Designing a minibinder against a Chloroflexota thioesterase domain

The target is a thioesterase domain-containing protein from an unclassified Chloroflexota bacterium. The site spans a strand near its N-terminus, the adjoining loops, and a helical face rich in glycine and alanine. An 88-residue minibinder meets it mainly through its second and third helices and the loop between them.

Target sequence: MTSERRRSPFSARIGAELEELREGYARLSLVLQPHHTNPNGVMHGGVITTMMDSSLGAALGALRGEEASRNPHATVEMNASFLASARPGDEIVVEGRVLRLGKTIAFGEAEARRRGDGELIAKGRLTFAIRPPEAESE

Starting binder: MEEEEEEEERERVKEIIRRLFKVIIEQMREKGGEVDEELEEAVEHVMIRFEYSAQYVDYGNGSDKTLVKILIDLLAGYLRRRRRRRRR

A model of the two together, with the target as the first chain:
Amino acid sequence: MTSERRRSPFSARIGAELEELREGYARLSLVLQPHHTNPNGVMHGGVITTMMDSSLGAALGALRGEEASRNPHATVEMNASFLASARPGDEIVVEGRVLRLGKTIAFGEAEARRRGDGELIAKGRLTFAIRPPEAESE
Amino acid sequence: MEEEEEEEERERVKEIIRRLFKVIIEQMREKGGEVDEELEEAVEHVMIRFEYSAQYVDYGNGSDKTLVKILIDLLAGYLRRRRRRRRR
């Protein structure tokens, strides 16, 4: 009860799998399905941005530990470049890396590549705000 | 039902963690090390980091081997950080 796991309904609908998790690093993978596509039949950009955000959220959680519960982070900026398309059947691997963890702000980067040929699908930078520690405990 | 599936997944994670820490405890006792207080601290820190990271990703599709590897990597990182803090 005191240590409960919450699963994001949106992350569950994307279906990415966590492959590796270390303090400040996470790797997710996804075999694209037809429901991940835009009207042109290629991967929707929202799939990649979701995986980038999720990978860095996990990487930050592993790095911050207990602080993550008391001072949750929030994504405040994401910049992504979509460099190649992907189609159902492709396996997309997203790596998220924390670049800097400060007291009230964190920076991360993420890359998405197709497994097999290693093609760079997308690259992103993310910024997170961290609420200051609560001072009213006095 | 969703609650039932989460309950089963949570129990599987606990069992894997128990097996992992059993191995660690046995290795520490064979080498004559202290196991109670330091091990409990390490377990707590690993569990906290895993639980908070799991809020952002769905690990339910991963294999048990992948989960065990993740927990070992978190433990290794914790121990490495603890040593660096002592040397500073």

Every structure and outcome here is computed, and none has been confirmed by experiment. Mutations are always in the binder, and each trial is compared with the running best, initially the starting binder.

1. Would Ile48→Ala, Tyr52→Ala, Val57→Ile and Asn61→Ile be a step backward? Ile48 and Tyr52 lie against target Gly65 and Glu66, with Tyr52 also hydrogen-bonding to Ser69. In the loop, Val57 touches target Leu18, Leu28, Ser54 and Ala58, and Asn61 touches Glu17.

No, the prediction is a step forward, and this becomes the running best. The binder shifts, setting Ala52 against target Gly61 and Gly65 and both new isoleucines against Leu18. Smaller side chains may let the helices approach while the isoleucines cover a hydrophobic patch, though no single mutation can be credited.

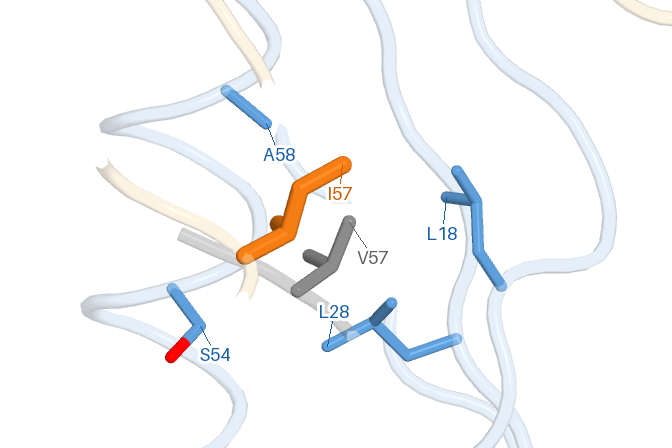
Val57→Ile beside target Leu18, Leu28, Ser54 and Ala58, with the old side chain gray, the new one orange and target residues blue. These views use one predicted model apiece and draw its polar contacts as dashes; the text goes by what most predictions agree on, which may be fewer bonds.

2. Is the Ala54→Asp, Tyr56→Leu variant an upgrade or a downgrade? In the second helix, Ala54 has no lasting target contact, while Tyr56 rests on target Gly57 and His73 and hydrogen-bonds to the His73 backbone.

It is a large predicted downgrade, with no reliable binding arrangement. Leucine lacks both the flat ring and the hydroxyl of tyrosine, although the new aspartate could also be responsible.

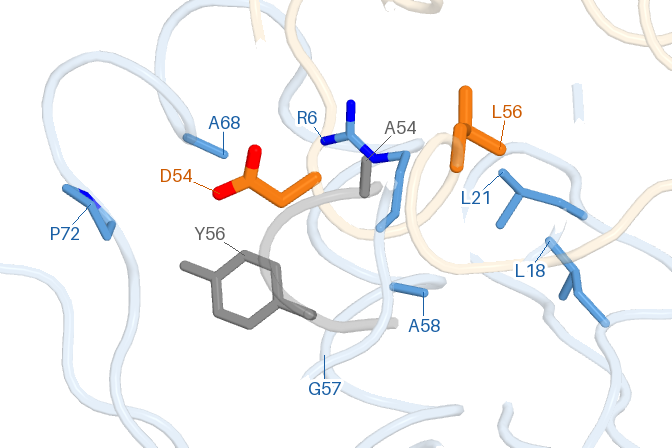
Tyr56→Leu and Ala54→Asp, overlaid on the earlier pose near target Leu21, Gly57 and Ala58.

3. Are Asp58→Ser and Leu74→Arg neutral for binding? Loop residue Asp58 touches target Arg7 and hydrogen-bonds with Ser8 and Ser11. Leu74, in the third helix, leans on target Arg22.

No, they are predicted to be highly detrimental, and the binder's placement becomes uncertain. Serine may be too short to replace the aspartate's bonds, and the new arginine could repel target Arg22.

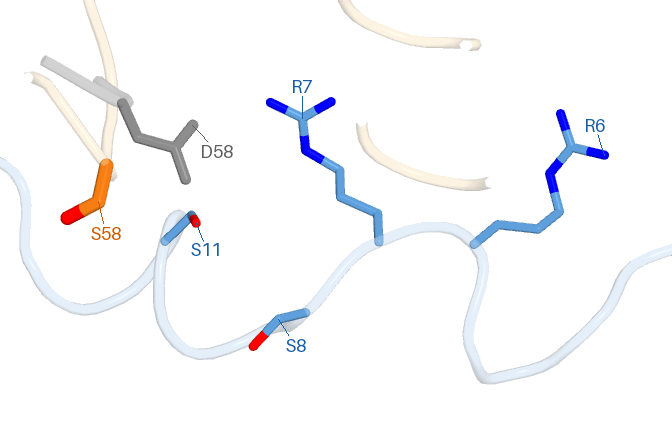
Asp58→Ser near target Arg6, Arg7, Ser8 and Ser11.

4. How would Ser53→Tyr and Tyr59→Glu change engagement with the target? Ser53 sits against target Leu21 and hydrogen-bonds to the backbone at Ala58 and Ala62. Loop residue Tyr59 touches target Ala16, Leu28 and Ser54.

Modelled engagement weakens sharply. Glu59 gains a hydrogen bond to target Ser54, but Tyr53 lies over Gly61, Ala62 and Gly65 without the serine's bonds. The binder shifts, and its His45 and Arg49 lose contacts with target Glu23. The ring may be too large for the serine's niche.

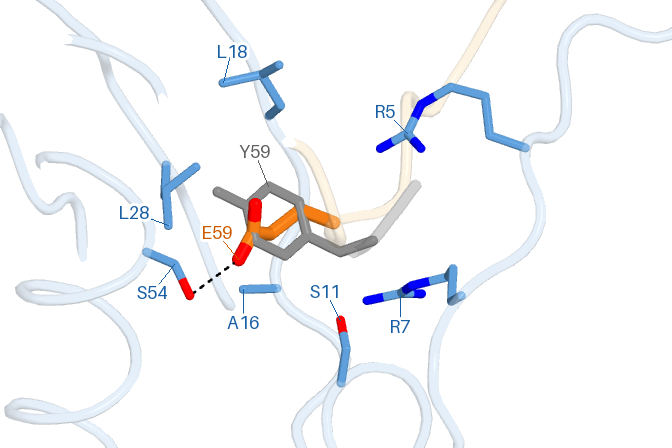
Tyr59→Glu among target Ala16, Leu18, Leu28 and Ser54.

5. Do Arg49→His and Ala52→Ile strengthen binding? Arg49 forms a salt bridge with target Glu23 and a hydrogen bond to the Ala62 backbone. Ala52, a turn along the helix, faces target Gly61 and Gly65.

No, predicted binding gets much weaker. His49 keeps the backbone bond but loses the salt bridge, and Ile52 extends to target Ser69. Lost charge pairing and added bulk between the helices are both plausible causes.

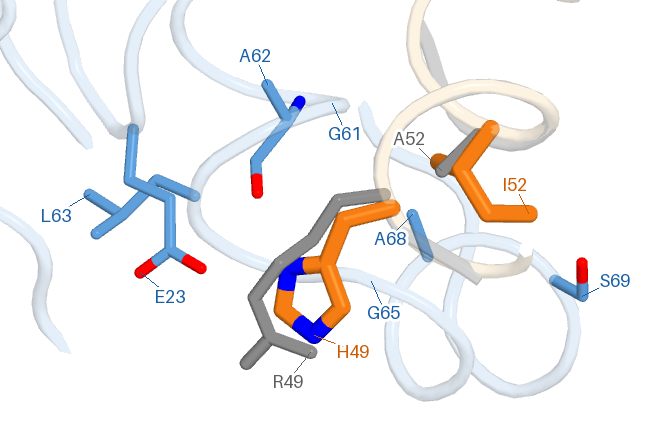
Arg49→His and Ala52→Ile near target Glu23, Gly61, Ala62, Gly65 and Ser69.

6. Would Ala52→Leu with Leu74→Glu set the binder back? Ala52 meets the target's Gly61 and Gly65, and Leu74 meets its Arg22.

Yes, predicted binding worsens greatly, and no dependable pose emerges. Glutamate could in principle pair with target Arg22, but any such benefit appears outweighed by crowding at position 52, the loss of hydrophobic Leu74, or both.

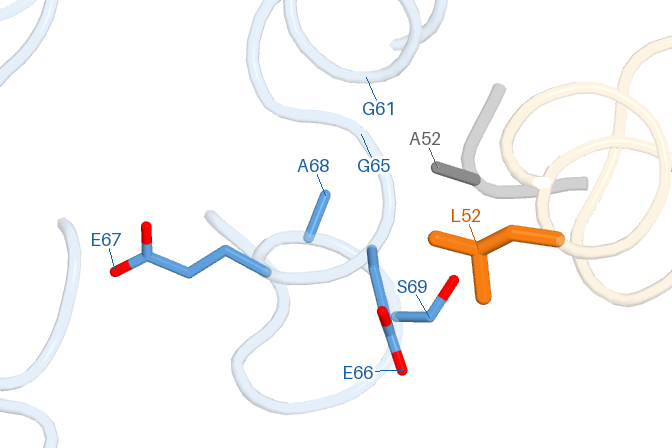
Ala52→Leu, overlaid on the earlier pose near target Gly61, Gly65 and Ser69.

7. Do Glu9→Asp and Gly62→His make an upgrade or a downgrade? Glu9, in the first helix, touches target Met1, and loop residue Gly62 grazes target Glu17.

Neither; the model suggests a sideways move, so the running best stays. Asp9 loses the Met1 contact, while His62 rests on target Glu17 and bonds to it through its own backbone. These contacts seem peripheral.

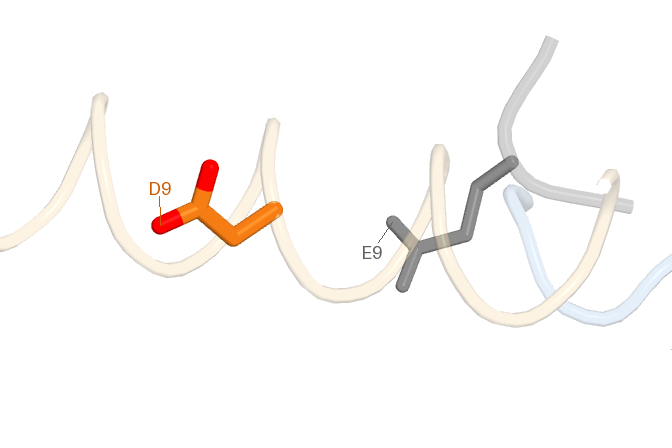
Glu9→Asp, with no target residue close enough to be drawn.

8. Is Glu6→Lys with Val13→Pro a neutral change? Both lie in the first helix, where Glu6 makes no sustained target contact and Val13 only brushes target Met1.

Yes, it is predicted to be about neutral and is not kept. Neither new residue holds a target contact, which probably explains why a charge reversal and a helix-disrupting proline matter so little to the interface.

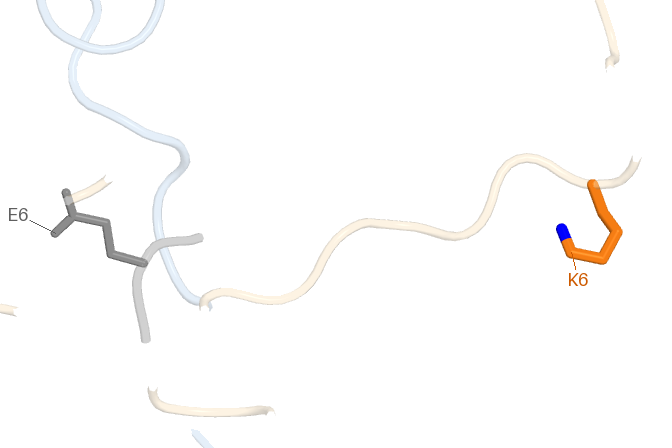
Glu6→Lys, with no target residue near enough to appear.

9. What would Glu6→Asp and Ala52→Met do to engagement? Glu6 lies clear of the target, while Ala52 sits against target Gly61 and Gly65.

They weaken it greatly in the prediction. Asp6 still touches nothing on the target. Met52 reaches target Ala68 and Ser69, and binder Gln55 loses its hydrogen bond to the Ala68 backbone. Methionine is the likelier cause: glycines leave a flat helix surface, where a long side chain may prop the partners apart despite touching more residues.

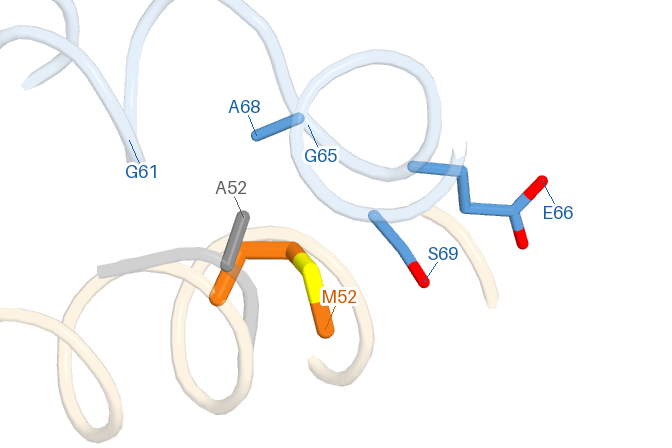
Ala52→Met beside target Gly61, Gly65, Ala68 and Ser69.

10. Do Glu2→Pro, Glu5→Asp, Ala52→Ile and Tyr56→Glu tighten binding? The two glutamates have no stable target contacts. Ala52 faces the target's glycine pair, and Tyr56 lies on its Gly57 and His73.

No, binding is expected to be far weaker, with no well-defined pose. The second-helix mutations are the likely causes, adding bulk at 52 and replacing an aromatic ring with a charge at 56.

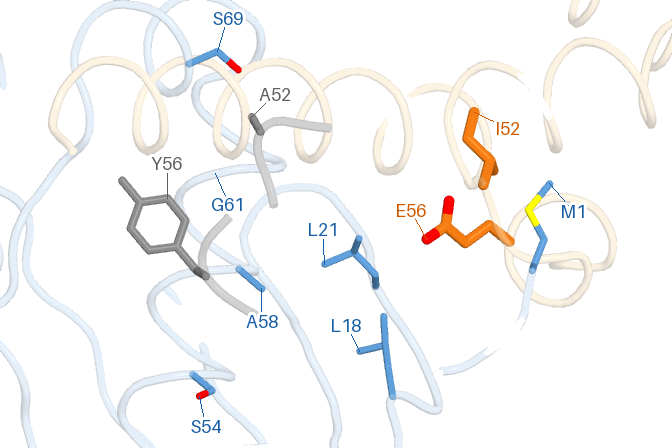
Tyr56→Glu and Ala52→Ile, overlaid on the earlier pose near target Ser54, Ala58, Gly61 and Ser69.

11. Would Glu6→Leu and Tyr59→Gly be a step backward? Glu6 is away from the interface, whereas the Tyr59 ring contacts target Ala16, Leu28 and Ser54.

No, they are a predicted step forward and give the new running best. Leu6 makes no lasting target contact, but Gly59 forms a backbone-to-backbone hydrogen bond with target Ala16. Binder Asp58 gains bonds to target Arg7 and Gly15, and Ile57 reaches Leu28, though Gln55 and Tyr56 each lose a bond to the target backbone. Removing the ring probably lets the loop settle closer, helped by glycine's flexibility.

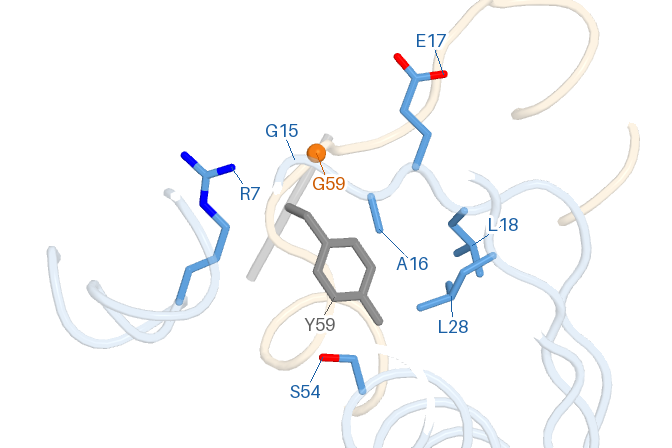
Tyr59→Gly near target Gly15, Ala16, Leu18, Leu28 and Ser54.

12. Is the variant with Ala48→Pro, Tyr56→Phe, Asp73→Asn and Leu74→Ile an upgrade or a downgrade? Ala48 touches target Gly65 and Glu66, and Tyr56 now hydrogen-bonds with target Ser54 and His73. Asp73 and Leu74 contact target Arg22, with Asp73 also near the like-charged Glu20 and Leu74 against Leu21.

The model gives a steep downgrade and cannot place the binder with confidence. Proline may distort the second helix, and phenylalanine lacks the hydroxyl for bonding to target His73, but the four effects cannot be separated.

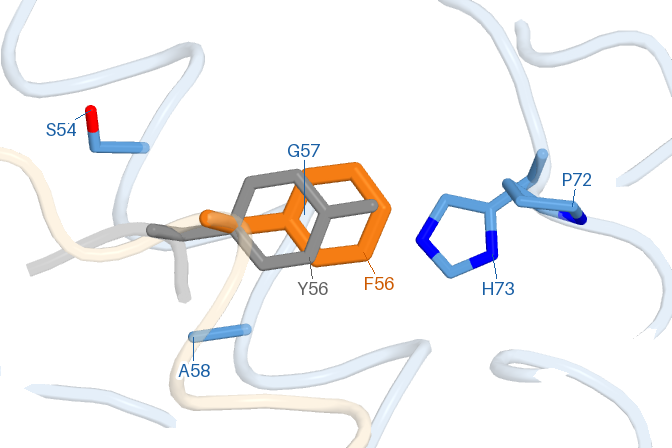
Tyr56→Phe beside target Ser54, Gly57, Ala58, Pro72 and His73.

13. Are Arg49→Leu, Gln55→Glu, Asp58→Ser and Ile70→Asn neutral together? Arg49 pairs with target Glu23, and Gln55 skims target residues 6 to 8 and Ala68. Asp58 bonds to the target backbone at Ala12, Ile14, Gly15 and Ala16, while Ile70 covers Leu18, Glu20 and Leu21.

No, they are computed to be very detrimental, leaving no convincing pose. A salt bridge, a hydrogen-bond network and a hydrophobic contact are all put at risk, and any could account for the drop.

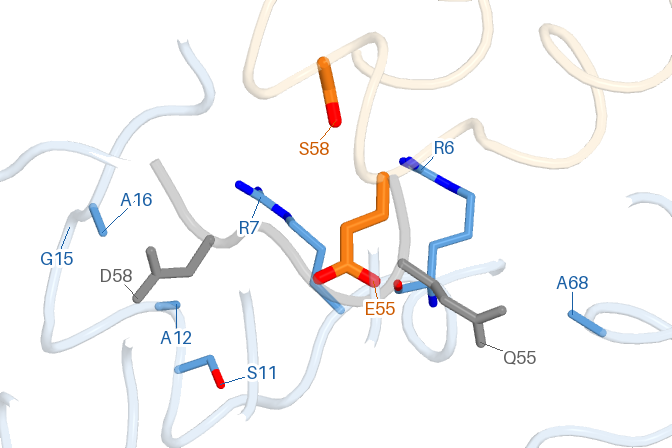
Asp58→Ser and Gln55→Glu, overlaid on the earlier pose near target Arg7, Ser11, Gly15, Ala16 and Ala68.

14. How would Ser53→Ala and Gln55→Pro alter engagement? Ser53 bonds to the target backbone at Ala58 and Ala62, while nearby Gln55 touches the target only lightly.

Predicted engagement weakens. Ala53 still fits against target Leu21 and Ala58 but lacks the hydrogen bonds, and Pro55 has no steady contact. Binder Asp58 loses its bonds to target Arg7 and Gly15, so proline may be disturbing the helix end that positions the loop.

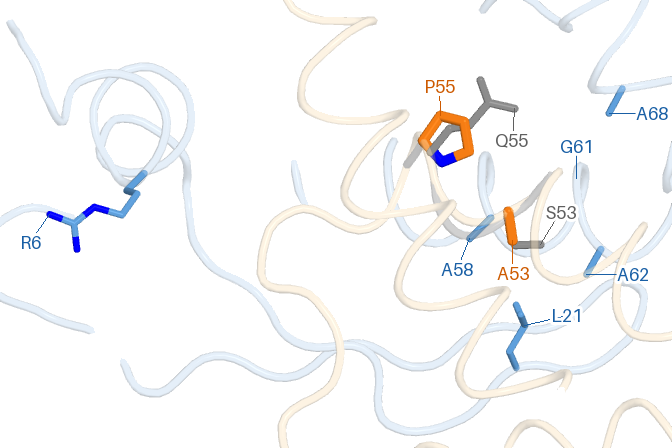
Ser53→Ala and Gln55→Pro near target Arg6, Leu21, Ala58, Ala62 and Ala68.

15. Do Ser53→Ala and Lys69→Arg strengthen binding? Ser53 nestles by target Leu21 and Ala58. Lys69, in the third helix, forms a salt bridge with target Glu20 and lies near the like-charged Arg27.

No, predicted binding stays about the same, and the running best is unchanged. Arg69 loses the salt bridge, while Ala53 touches target Leu21, Ala58 and Ala62. Binder Gln55 and Tyr56 regain bonds to the target backbone as Asp58 loses some. Small size therefore seems to matter more than the hydroxyl at 53, which points to proline in the previous trial.

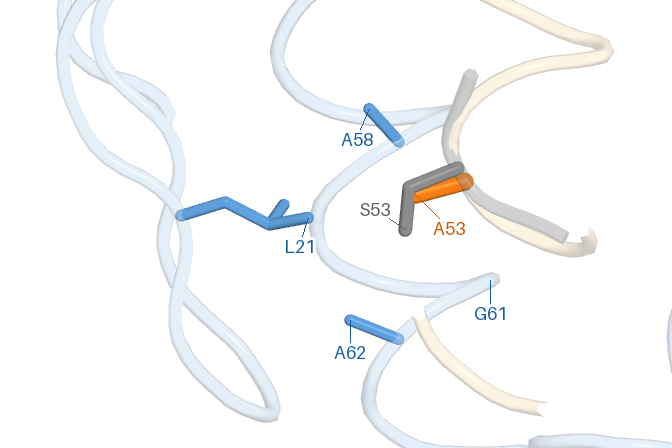
Ser53→Ala beside target Leu21, Ala58, Gly61 and Ala62.

16. Would His45→Tyr, Ser53→Ala, Asp73→Asn and Leu74→Phe be a setback? His45 hydrogen-bonds to target Glu23, and Ser53 to the target helix. Asp73 touches target Arg22, and Leu74 touches both Leu21 and Arg22.

Yes, modelled binding worsens. Tyr45 keeps the Glu23 bond, Asn73 bonds to the target's Leu21 backbone, and Phe74 spreads onto Glu23 and Ala62. However, the binder shifts, and its Tyr56, Ile57 and Asp58 lose contacts with target Ser54, Leu28 and Arg7, respectively. The larger rings may improve local contact at the loop's expense.

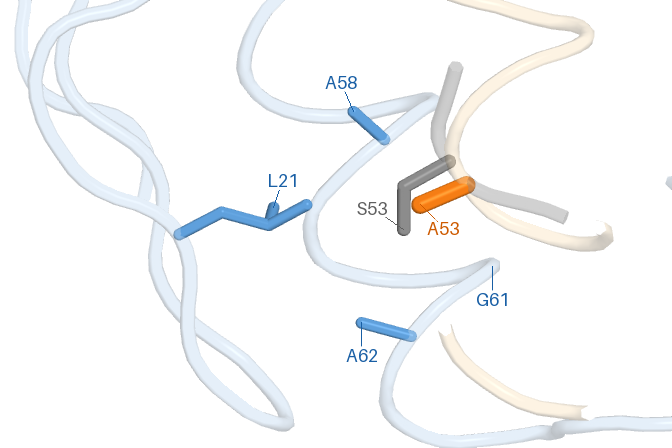
Ser53→Ala with target Leu21, Ala58, Gly61 and Ala62.

17. Is Gln55→Pro with Leu74→Phe an upgrade or a downgrade? Gln55 lies at the interface's edge near the end of the second helix, and Leu74 rests on target Leu21 and Arg22.

It is a large predicted downgrade. Pro55 holds no target contact, and Phe74 again reaches target Glu23 and Ala62. The binder shifts, with Ile57 leaving target Leu28 and Asp58 leaving Gly15. Each mutation has already appeared in a weaker variant, and their effects may add up.

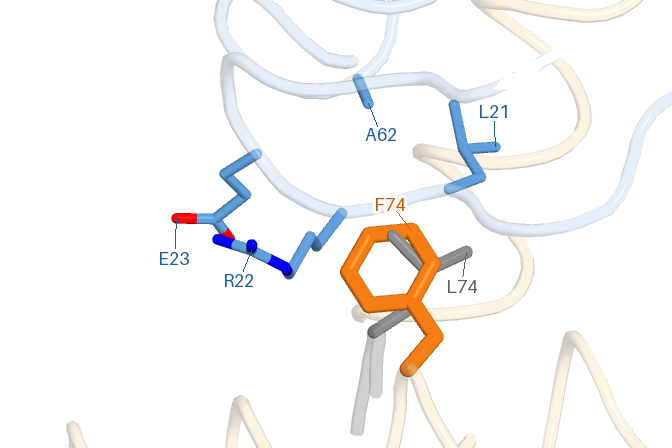
Leu74→Phe beside target Leu21, Arg22, Glu23 and Ala62.

The best design overall comes from trial 11 and carries Glu6→Leu, Ile48→Ala, Tyr52→Ala, Val57→Ile, Tyr59→Gly and Asn61→Ile. It is predicted to bind far better than the starting binder, with a confidently modelled interface.

Its sequence: MEEEELEEERERVKEIIRRLFKVIIEQMREKGGEVDEELEEAVEHVMARFEASAQYIDGGIGSDKTLVKILIDLLAGYLRRRRRRRRR

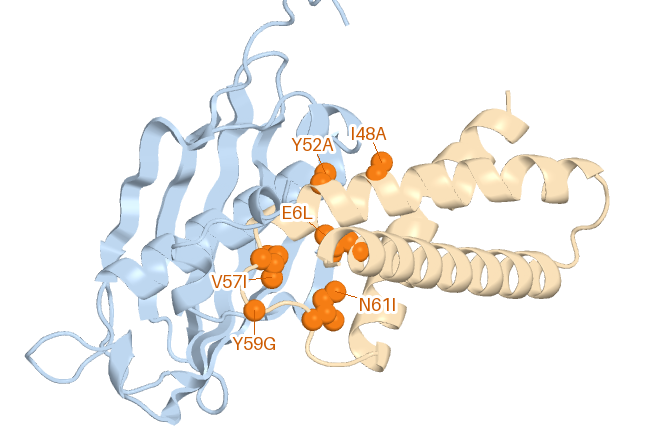
The whole final complex, with the target pale blue, the binder pale orange and side chains that differ from the start as orange spheres.

What does this target want from a binder? Against its glycine-rich helix, the predictions favor small side chains: alanine at binder positions 48 and 52, and serine or alanine at 53. They favor keeping Arg49 paired with target Glu23, and Tyr56 against target Gly57 and His73.

In the binder's loop, they favor Asp58 bonding to the target backbone, and glycines at 59 and 60 pairing backbone to backbone with target Ala16 and Leu18. Hydrophobic Ile57, Ile61, Ile70 and Leu74 cover the patch formed by target Leu18, Leu21 and Leu28. The first-helix positions tested seem to contribute little.

The predictions disfavor bulk at 52 or 53, proline in the second helix, and replacing Arg49, Tyr56, Asp58 or Leu74, although each warning rests on mutations made in combination. A close fit of the backbones appears to count for more here than extra contacts from larger side chains.